# Changing an antibody's contacts with a DnaD domain-containing protein

The surface this antibody covers on its target, a bacterial DnaD domain-containing protein, is a largely hydrophobic patch formed by helices and their adjoining loops. The binder is an Fv, the paired variable domains of a heavy and a light chain.

Target sequence: MFFSVEFICSVGIPLSEIAITELGEFCNTFGSELIIEAVNRAIDENAPKWRYIRSILVSWEKKRVKTINDVAALDSQFEISK

Starting design: VH: EVQLQQSGTVLARPGASVKMSCEASGYTFANHALHWLKKRPGQGLEWIGTIFAKYGFISYNQRFKGKAKLTAVTSTSTAYMELSSLTNEDSAVYYCTRPADIPGYGPSFGYWGQGTTLTVSS VL: DIQMTQTTSSLSASLGDRVTISCRASQDISKYLTWYQQKPDGTVKLLIYYTSNLYSGVPSRFSGSGSGTDYSLTISNLEQEDVANYFCQQGYGLPLTFGGGTKLEIK

Modelled complex:
Amino acid sequence: MFFSVEFICSVGIPLSEIAITELGEFCNTFGSELIIEAVNRAIDENAPKWRYIRSILVSWEKKRVKTINDVAALDSQFEISK
Amino acid sequence: EVQLQQSGTVLARPGASVKMSCEASGYTFANHALHWLKKRPGQGLEWIGTIFAKYGFISYNQRFKGKAKLTAVTSTSTAYMELSSLTNEDSAVYYCTRPADIPGYGPSFGYWGQGTTLTVSS
Amino acid sequence: DIQMTQTTSSLSASLGDRVTISCRASQDISKYLTWYQQKPDGTVKLLIYYTSNLYSGVPSRFSGSGSGTDYSLTISNLEQEDVANYFCQQGYGLPLTFGGGTKLEIK
């Protein structure tokens, strides 16, 4: 729990008190590897904000993502469907 | 006691590369972000980027992509920054820093290395 | 990028004075503002985070305020040890950016 808050803030993404509470709930669902991947995607899209990170995590939760391999599989299916 | 010990003064010629180091002690190096900053006289500090060794996380200021390369060796608790294709604009004091242990609010740098002076001259 | 401006580059004041150092952001930074002290020997100390929170070990004569784009560091009852360069940093957005600093001297 505290690790995810410290990681996100320490790399330059500010978290409000409300955002910290929401992140805590996502940490019950996702491991640190997936949280870090969501942060990397937000930075790559020039949207390094909690709101954008949150949108990624909500999407993965709906798609029942459990591991980083699940994310890779989703990316592969998206590329195929284009 | 958290300490960040940086490598010594570097004199370099234009076009060369330099690799400087930041050795950490007093905490678990891999579990904390480490940032690099540039200071030129008469200017404010510039943020170069950050590395979080445990997760292989690296993020750069766009202005320094291609100029700076950040790496880390966790077994020796040492972060490295390589600067390539040096010009006079790279002459500066470079700091490594670690955020203070403050939950939330973005990084506020509580621990600073002593700085590494790089002089690039023809 | 968010520009941080400290228009006063140097200040001279007397022991016991109260001084205020200003820092302005080019856009709203929602109080994600940090103040640092750099002593003449080069050592840097964190003073204040999130506009007004005093970092551990910092004397209470230091205080911070502000919102939006305008922020201030106030030093009350100046002491000789306060001779230093004071600079701000925004933590609202990447890349992180810093003010140019205000050098404080005691006459």
């Amino acid at each position: 729990m505290f690790f995810s808050v410290e990681f996100i803030c320490s790399v330059g993404i500010p978290l409000s008190e409300i955002a910290i509470t929401e992140l805590g709930e996502f940490c019950n669902t996702f491991g640190s590897e997936l949280i870090i991947e969501a942060v990397n995607r937000a930075i790559d899209e020039n949207a390094p904000k909690w709101r954008y990170i949150r949108s990624i995590l909500v999407s993965w939760e709906k798609k029942r993502v459990k591991t980083i391999n699940d994310v890779a599989a989703l990316d592969s299916q998206f590329e195929i469907s284009k | 006691e958290v300490q960040l010990q940086q490598s010594g003064t570097v004199l370099a010629r234009p076009g060369a590369s330099v690799k400087m180091s930041c050795e950490a002690s007093g905490y678990t190096f891999a579990n904390h972000a480490l940032h690099w900053l540039k200071k030129r006289p008469g200017q404010g500090l510039e943020w170069i980027g950050t590395i979080f060794a445990k997760y292989g996380f690296i993020s750069y200021n766009q202005r320094f992509k291609g100029k700076a390369k950040l790496t880390a060796v966790t077994s020796t608790s040492t972060a490295y920054m390589e600067l390539s294709s040096l010009t006079n604009e790279d002459s500066a004091v470079y700091y490594c820093t670690r955020p203070a242990d403050i939950p939330g609010y973005g990084p506020s740098f509580g621990y600073w290395g002593q700085g590494t002076t790089l002089t690039v001259s023809s | 990028d968010i520009q941080m401006t400290q228009t006063t580059s140097s200040l001279s004041a007397s022991l016991g004075d109260r001084v205020t150092i200003s820092c302005r952001a080019s856009q709203d930074i929602s109080k994600y503002l940090t103040w640092y002290q750099q002593k003449p020997d080069g050592t840097v100390k964190l003073l204040i985070y999130y506009t007004s929170n005093l970092y551990s070990g910092v004397p209470s004569r230091f205080s911070g305020s502000g919102s939006g784009t305008d922020y201030s560091l106030t030093i009350s009852n100046l002491e000789q040890e306060d001779v230093a360069n004071y600079f701000c940093q925004q933590g609202y957005g990447l890349p992180l950016t810093f003010g140019g600093g205000t050098k404080l001297e005691i006459k």

All structures and outcomes here are computed, and none is measured. Numbering runs sequentially along each chain. Binder residues are marked heavy or light, and unmarked residues belong to the target. Each mutant is built on, and compared with, the best design so far, called the incumbent.

## 1. Heavy G106F

Heavy Gly106, in CDR-H3, only grazes the target's Cys9, Pro14 and Leu15. The G106F mutant is predicted to bind less avidly than the incumbent. It has no reliable pose, so its contacts are unknown. The loop may need glycine's flexibility or lack room for a ring.

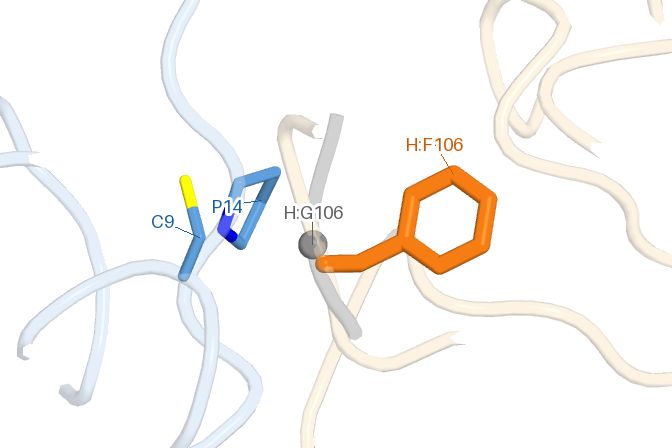
Heavy G106F near Cys9 and Pro14, with the old side chain in gray, the new one in orange and target residues in blue. Here and below, any dashes link polar atoms that lie close in one sampled model; the discussion ignores those that don't recur across predictions.

## 2. Heavy P107V + light L96I

Heavy Pro107 rests against Ser10 and Gly12, while light Leu96, in CDR-L3, has no steady target contact. The double mutant's predicted binding outperforms the incumbent's, and both changes are carried forward. Heavy Val107 packs against Gly12, and light Ile96 remains out of steady contact. The contacts do not explain the gain, and neither change can be credited alone.

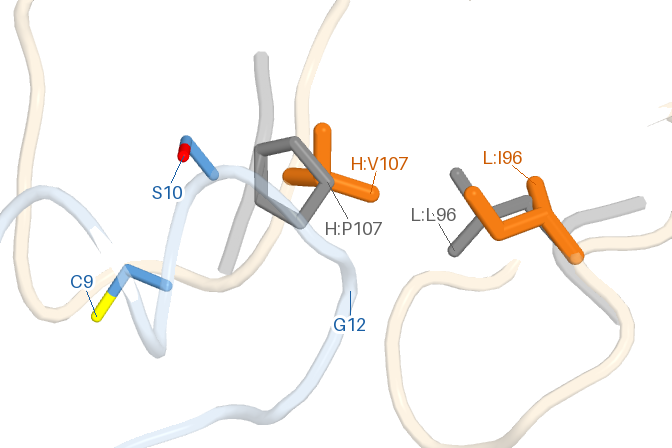
Heavy P107V + light L96I, with the target's Cys9, Ser10 and Gly12.

## 3. Heavy P99Y + light Y32P

Heavy Pro99, in CDR-H3, contacts Ser10, and light Tyr32, in CDR-L1, lies against Pro14. Introducing both changes is expected to lower binding sharply. No dependable pose emerges. Crowding near Ser10, loss of the ring beside Pro14 or altered loop shapes could each be responsible.

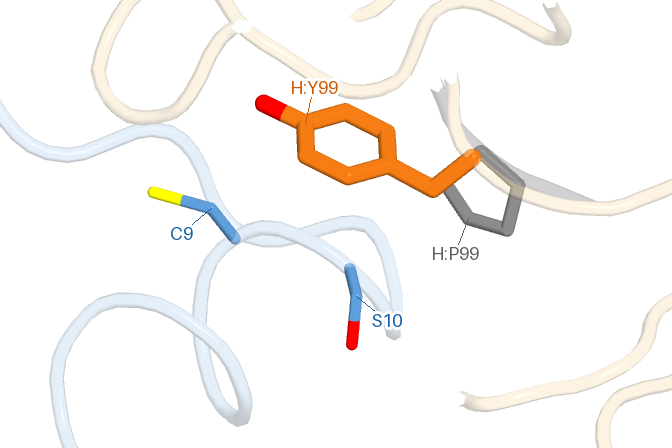
Heavy P99Y laid onto the earlier design's pose, beside Cys9 and Ser10.

## 4. Heavy S59W

Heavy Ser59, in CDR-H2, just brushes Ile43. In this model, S59W appears to leave the binder no better or worse at binding, so the incumbent stays. The tryptophan reaches Val11, Ile13, Ile43 and Pro48, but light Tyr92 loses its backbone hydrogen bond to Lys49. That loss may offset the added packing.

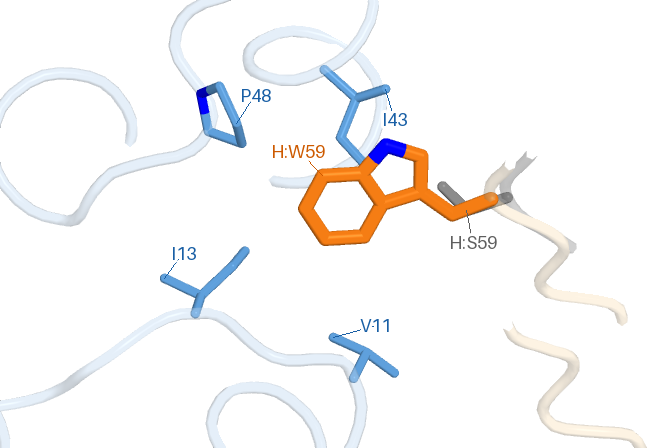
Heavy S59W with Val11, Ile13, Ile43 and Pro48.

## 5. Light Y32Q

Light Tyr32 packs against Pro14. The Y32Q mutant should, by prediction, bind less avidly than the incumbent. Glutamine still meets Pro14, but a flexible polar side chain probably complements the proline ring less well than a flat aromatic face does.

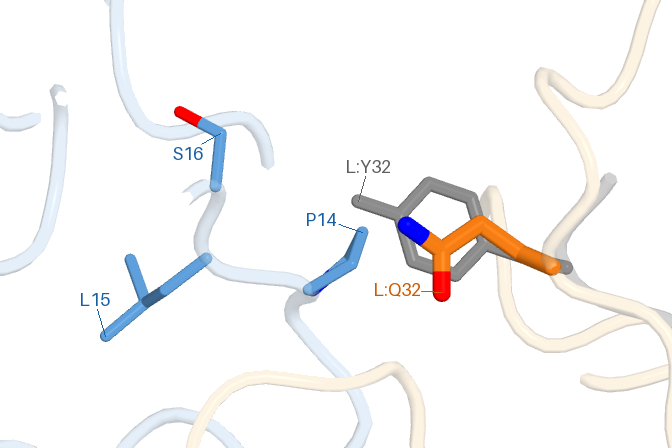
Light Y32Q with Pro14, Leu15 and Ser16.

## 6. Heavy F52L

Heavy Phe52, in CDR-H2, sits against the target's Phe7. The F52L mutant's computed binding falls far below the incumbent's. Its pose is uncertain. Leucine is also hydrophobic, so the loss suggests that the ring's shape matters here.

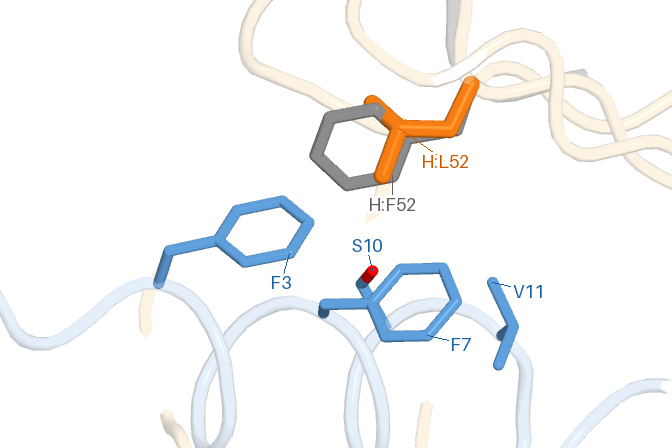
Heavy F52L with Phe3, Phe7, Ser10 and Val11.

## 7. Heavy F52I

Isoleucine now replaces heavy Phe52, the ring that meets Phe7. Introducing F52I is predicted to lower binding, though less severely than F52L. The isoleucine packs against both Phe7 and Val11, yet this aliphatic contact apparently cannot substitute for the pairing of aromatic rings.

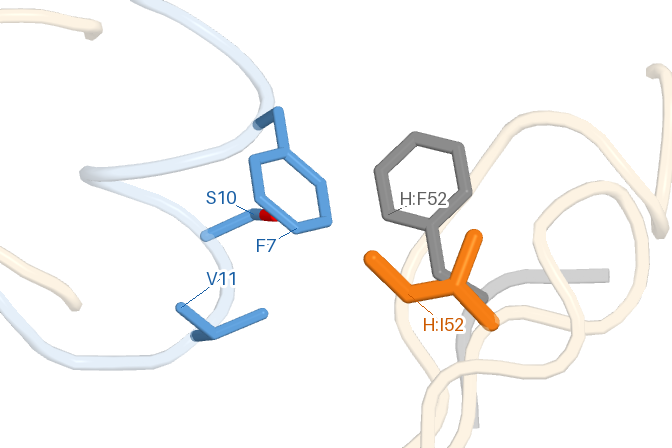
Heavy F52I with Phe7, Ser10 and Val11.

## 8. Heavy S59D + light L94I

Heavy Ser59 skims Ile43, and light Leu94, in CDR-L3, nestles against Gly12, Ile43 and Pro48. In this model, the pair appears to leave the binder much worse at binding. No trustworthy pose results. Aspartate may be unwelcome near Ile43 and the acidic Asp44, or isoleucine's branching may spoil the fit, but the two effects cannot be separated.

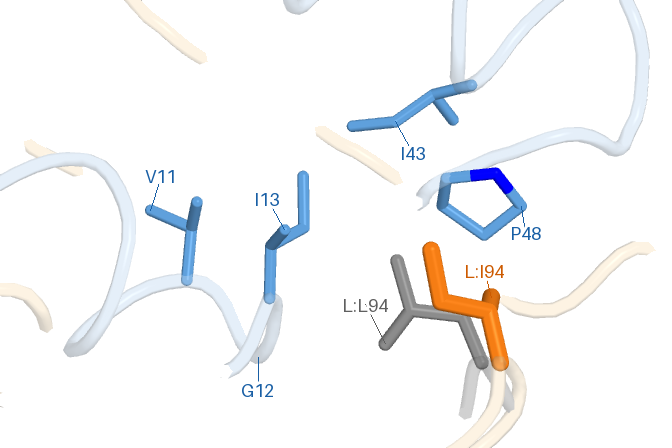
Light L94I laid onto the earlier design's pose, with Gly12, Ile43 and Pro48.

## 9. Light G91Y

Light Gly91, in CDR-L3, makes glancing contact with Gly12 and Pro14. The G91Y mutant is expected to bind less avidly than the incumbent. Tyrosine engages these residues no more closely, although heavy Val107 gains a hydrogen bond between its backbone and that of Cys9. The contacts leave the decline unexplained, but the loop may prefer glycine's conformational freedom.

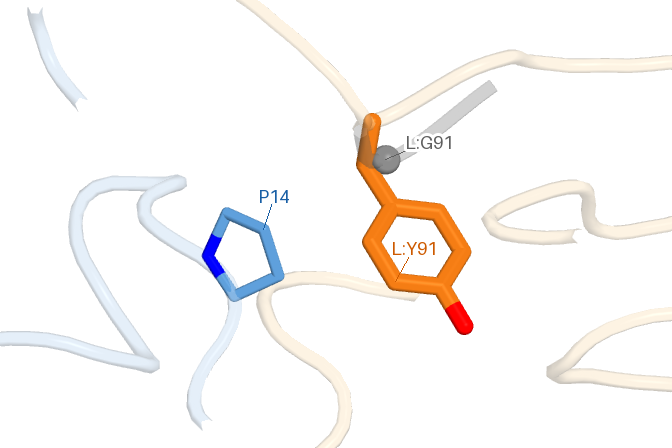
Light G91Y with Pro14.

## 10. Light Y92N

Light Tyr92, in CDR-L3, packs against Lys49 and hydrogen-bonds to it through its own backbone. The Y92N mutant's modelled binding outperforms the incumbent's, and the change is kept. Asparagine only brushes Pro14 and Lys49, so added contact does not account for the gain. A smaller polar residue may suit this edge of the interface.

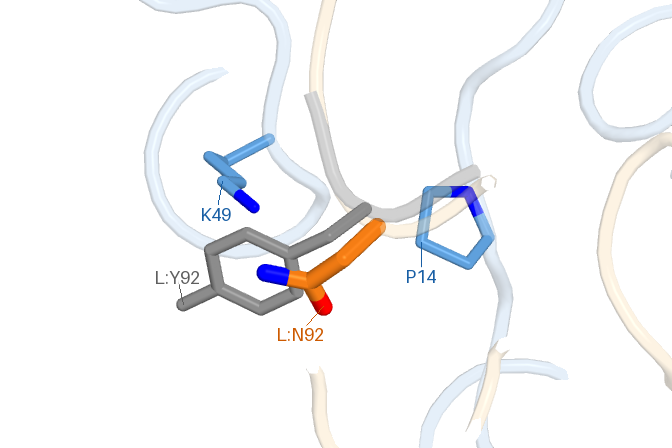
Light Y92N with Pro14 and Lys49.

## 11. Heavy A33I + heavy S59R

Heavy Ala33, in CDR-H1, contacts Ser10, while heavy Ser59 grazes Ile43. Introducing both changes is predicted to leave binding about the same, and neither is kept. The isoleucine meets Phe7, Ser10 and Val11. The arginine hydrogen-bonds to Asn40, packs against Ile43 and forms a salt bridge with Asp44. However, heavy Thr50 loses Val11, and heavy Tyr55 trades Phe7 for Ser32, so the new contacts may come at the expense of old ones.

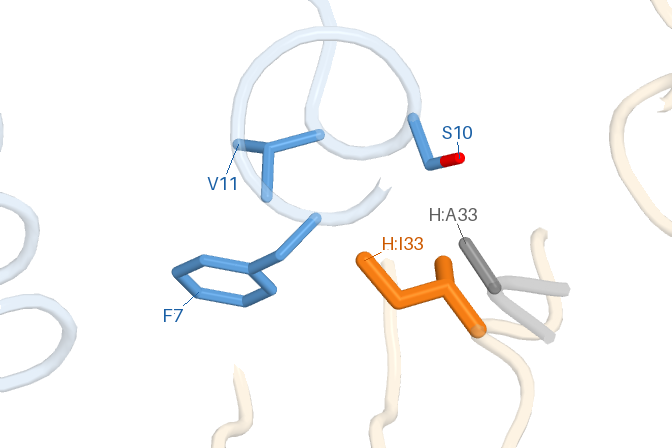
Heavy A33I with Phe7, Ser10 and Val11.

## 12. Light L94K

Light Leu94 lies against Gly12, Ile43 and Pro48. In this model, L94K appears to leave the binder far worse at binding. The mutant cannot be placed with confidence. A charged amine is probably costly in this nonpolar niche, and the nearby Lys49 could repel it.

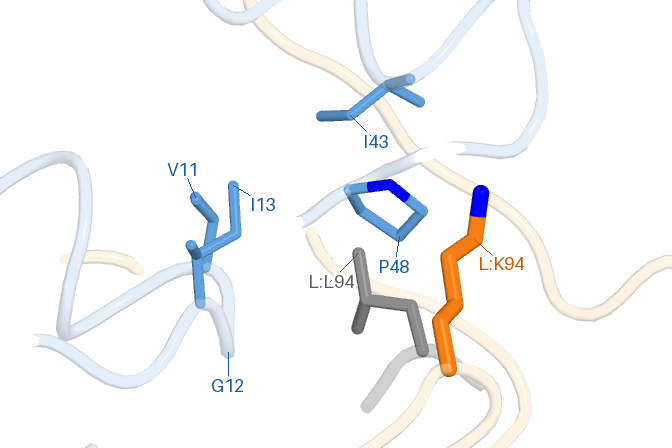
Light L94K with Gly12, Ile43 and Pro48.

## 13. Heavy P99E + heavy V107L

Heavy Pro99 contacts Ser10, and heavy Val107 contacts Gly12. The double mutant should bind less avidly than the incumbent, according to the prediction. Glutamate still meets Ser10, and leucine covers Ser10 and Gly12. However, heavy His35 loses its hydrogen bond to the Ser10 backbone, and both it and heavy Thr50 lose Val11. One or both larger side chains may disturb this central fit.

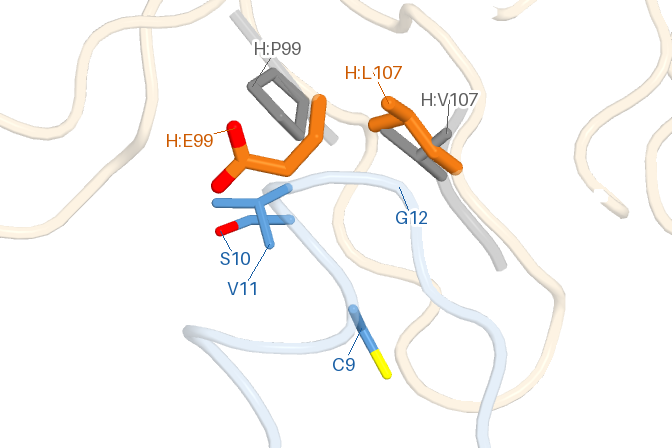
Heavy P99E + heavy V107L with Cys9, Ser10, Val11 and Gly12.

## 14. Heavy F52Y

Heavy Phe52 packs against Phe7. The F52Y mutant's predicted binding surpasses the incumbent's, and the change is carried forward. Tyrosine retains Phe7 while packing against Glu6 and hydrogen-bonding to it. The likely advantage is that it adds a polar partner while preserving the ring that leucine and isoleucine lack.

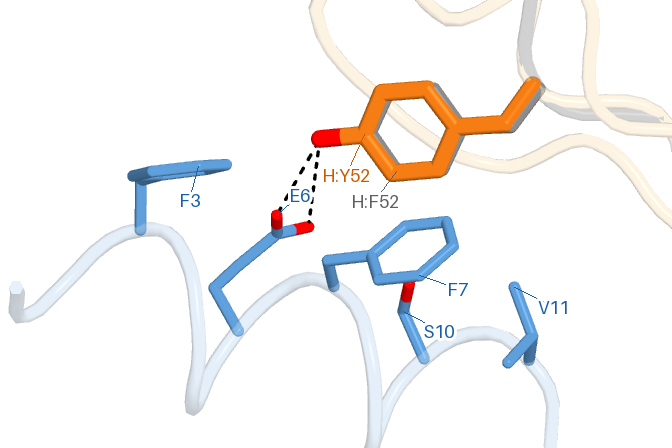
Heavy F52Y with Glu6, Phe7 and Val11.

## 15. Light G91N

Light Gly91 lies at the fringe of Gly12 and Pro14. Introducing G91N is expected to lower binding. Asparagine touches them just as faintly. Since tyrosine also fares worse here, the cost may lie in giving up glycine, whatever the size of the replacement.

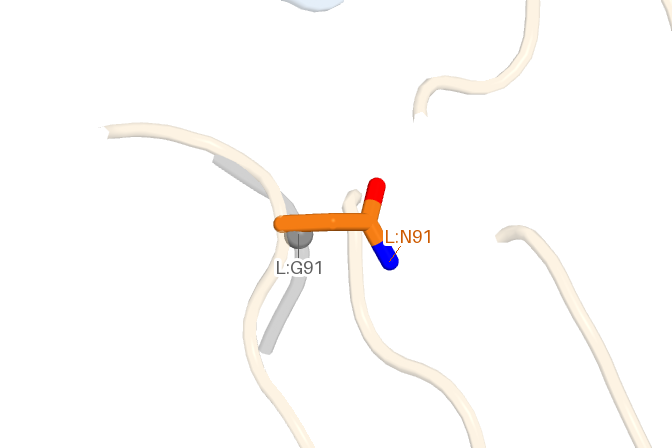
Light G91N, with no target residue close enough to be drawn.

## 16. Light G91S + light N92Y

Light Gly91 grazes Gly12 and Pro14, and in the current incumbent the backbone of light Asn92 hydrogen-bonds to Lys49. In this model, the pair appears to leave the binder worse at binding. Serine keeps the faint contacts and tyrosine keeps the backbone bond, so the contacts offer no explanation. Either change could contribute, given the earlier preferences for light Gly91 and light Asn92.

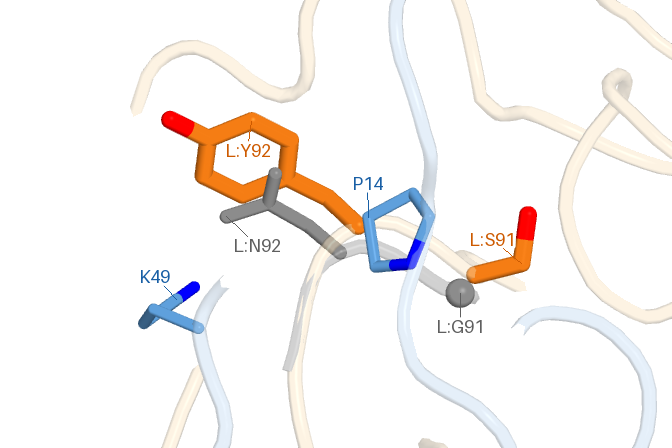
Light G91S + light N92Y with Pro14 and Lys49.

## The resulting design

The best design overall is mutant 14, which carries heavy F52Y + heavy P107V + light Y92N + light L96I. It is predicted to bind far better than the starting design, with moderate confidence in the modelled interface.

Final design: VH: EVQLQQSGTVLARPGASVKMSCEASGYTFANHALHWLKKRPGQGLEWIGTIYAKYGFISYNQRFKGKAKLTAVTSTSTAYMELSSLTNEDSAVYYCTRPADIPGYGVSFGYWGQGTTLTVSS VL: DIQMTQTTSSLSASLGDRVTISCRASQDISKYLTWYQQKPDGTVKLLIYYTSNLYSGVPSRFSGSGSGTDYSLTISNLEQEDVANYFCQQGNGLPITFGGGTKLEIK

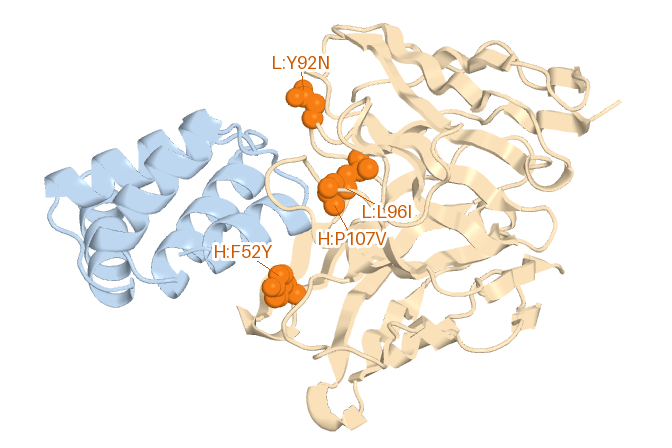
The whole final complex, with the target in pale blue, the binder in pale orange and side chains that differ from the start as orange spheres.

## What this target wants from a binder

On the helical face, the predictions favor aromatic side chains. Heavy Tyr52 pairs with Phe7 and hydrogen-bonds to Glu6. Heavy Tyr55 and heavy Phe57, neither of which is varied here, extend the cover over Phe3, Val11, Ile36, Val39, Asn40 and Ile43.

Around Ser10, Val11 and Gly12, the predicted fit relies on compact residues: heavy Ala33, Thr50, Pro99 and Val107, the last tested only together with light Ile96. Heavy His35 supplies a hydrogen bond to the Ser10 backbone.

Along the target's loops, the predictions favor an aromatic ring at light 32 against Pro14, leucine at light 94 against Gly12 and Pro48, and asparagine over tyrosine at light 92 beside Lys49.

They argue against aliphatic residues at heavy 52, lysine at light 94, a bulky ring at heavy 106 and replacing light Gly91. Extra contacts from heavy 59 bring no predicted gain in the mutants tried, each of which loses existing contacts elsewhere.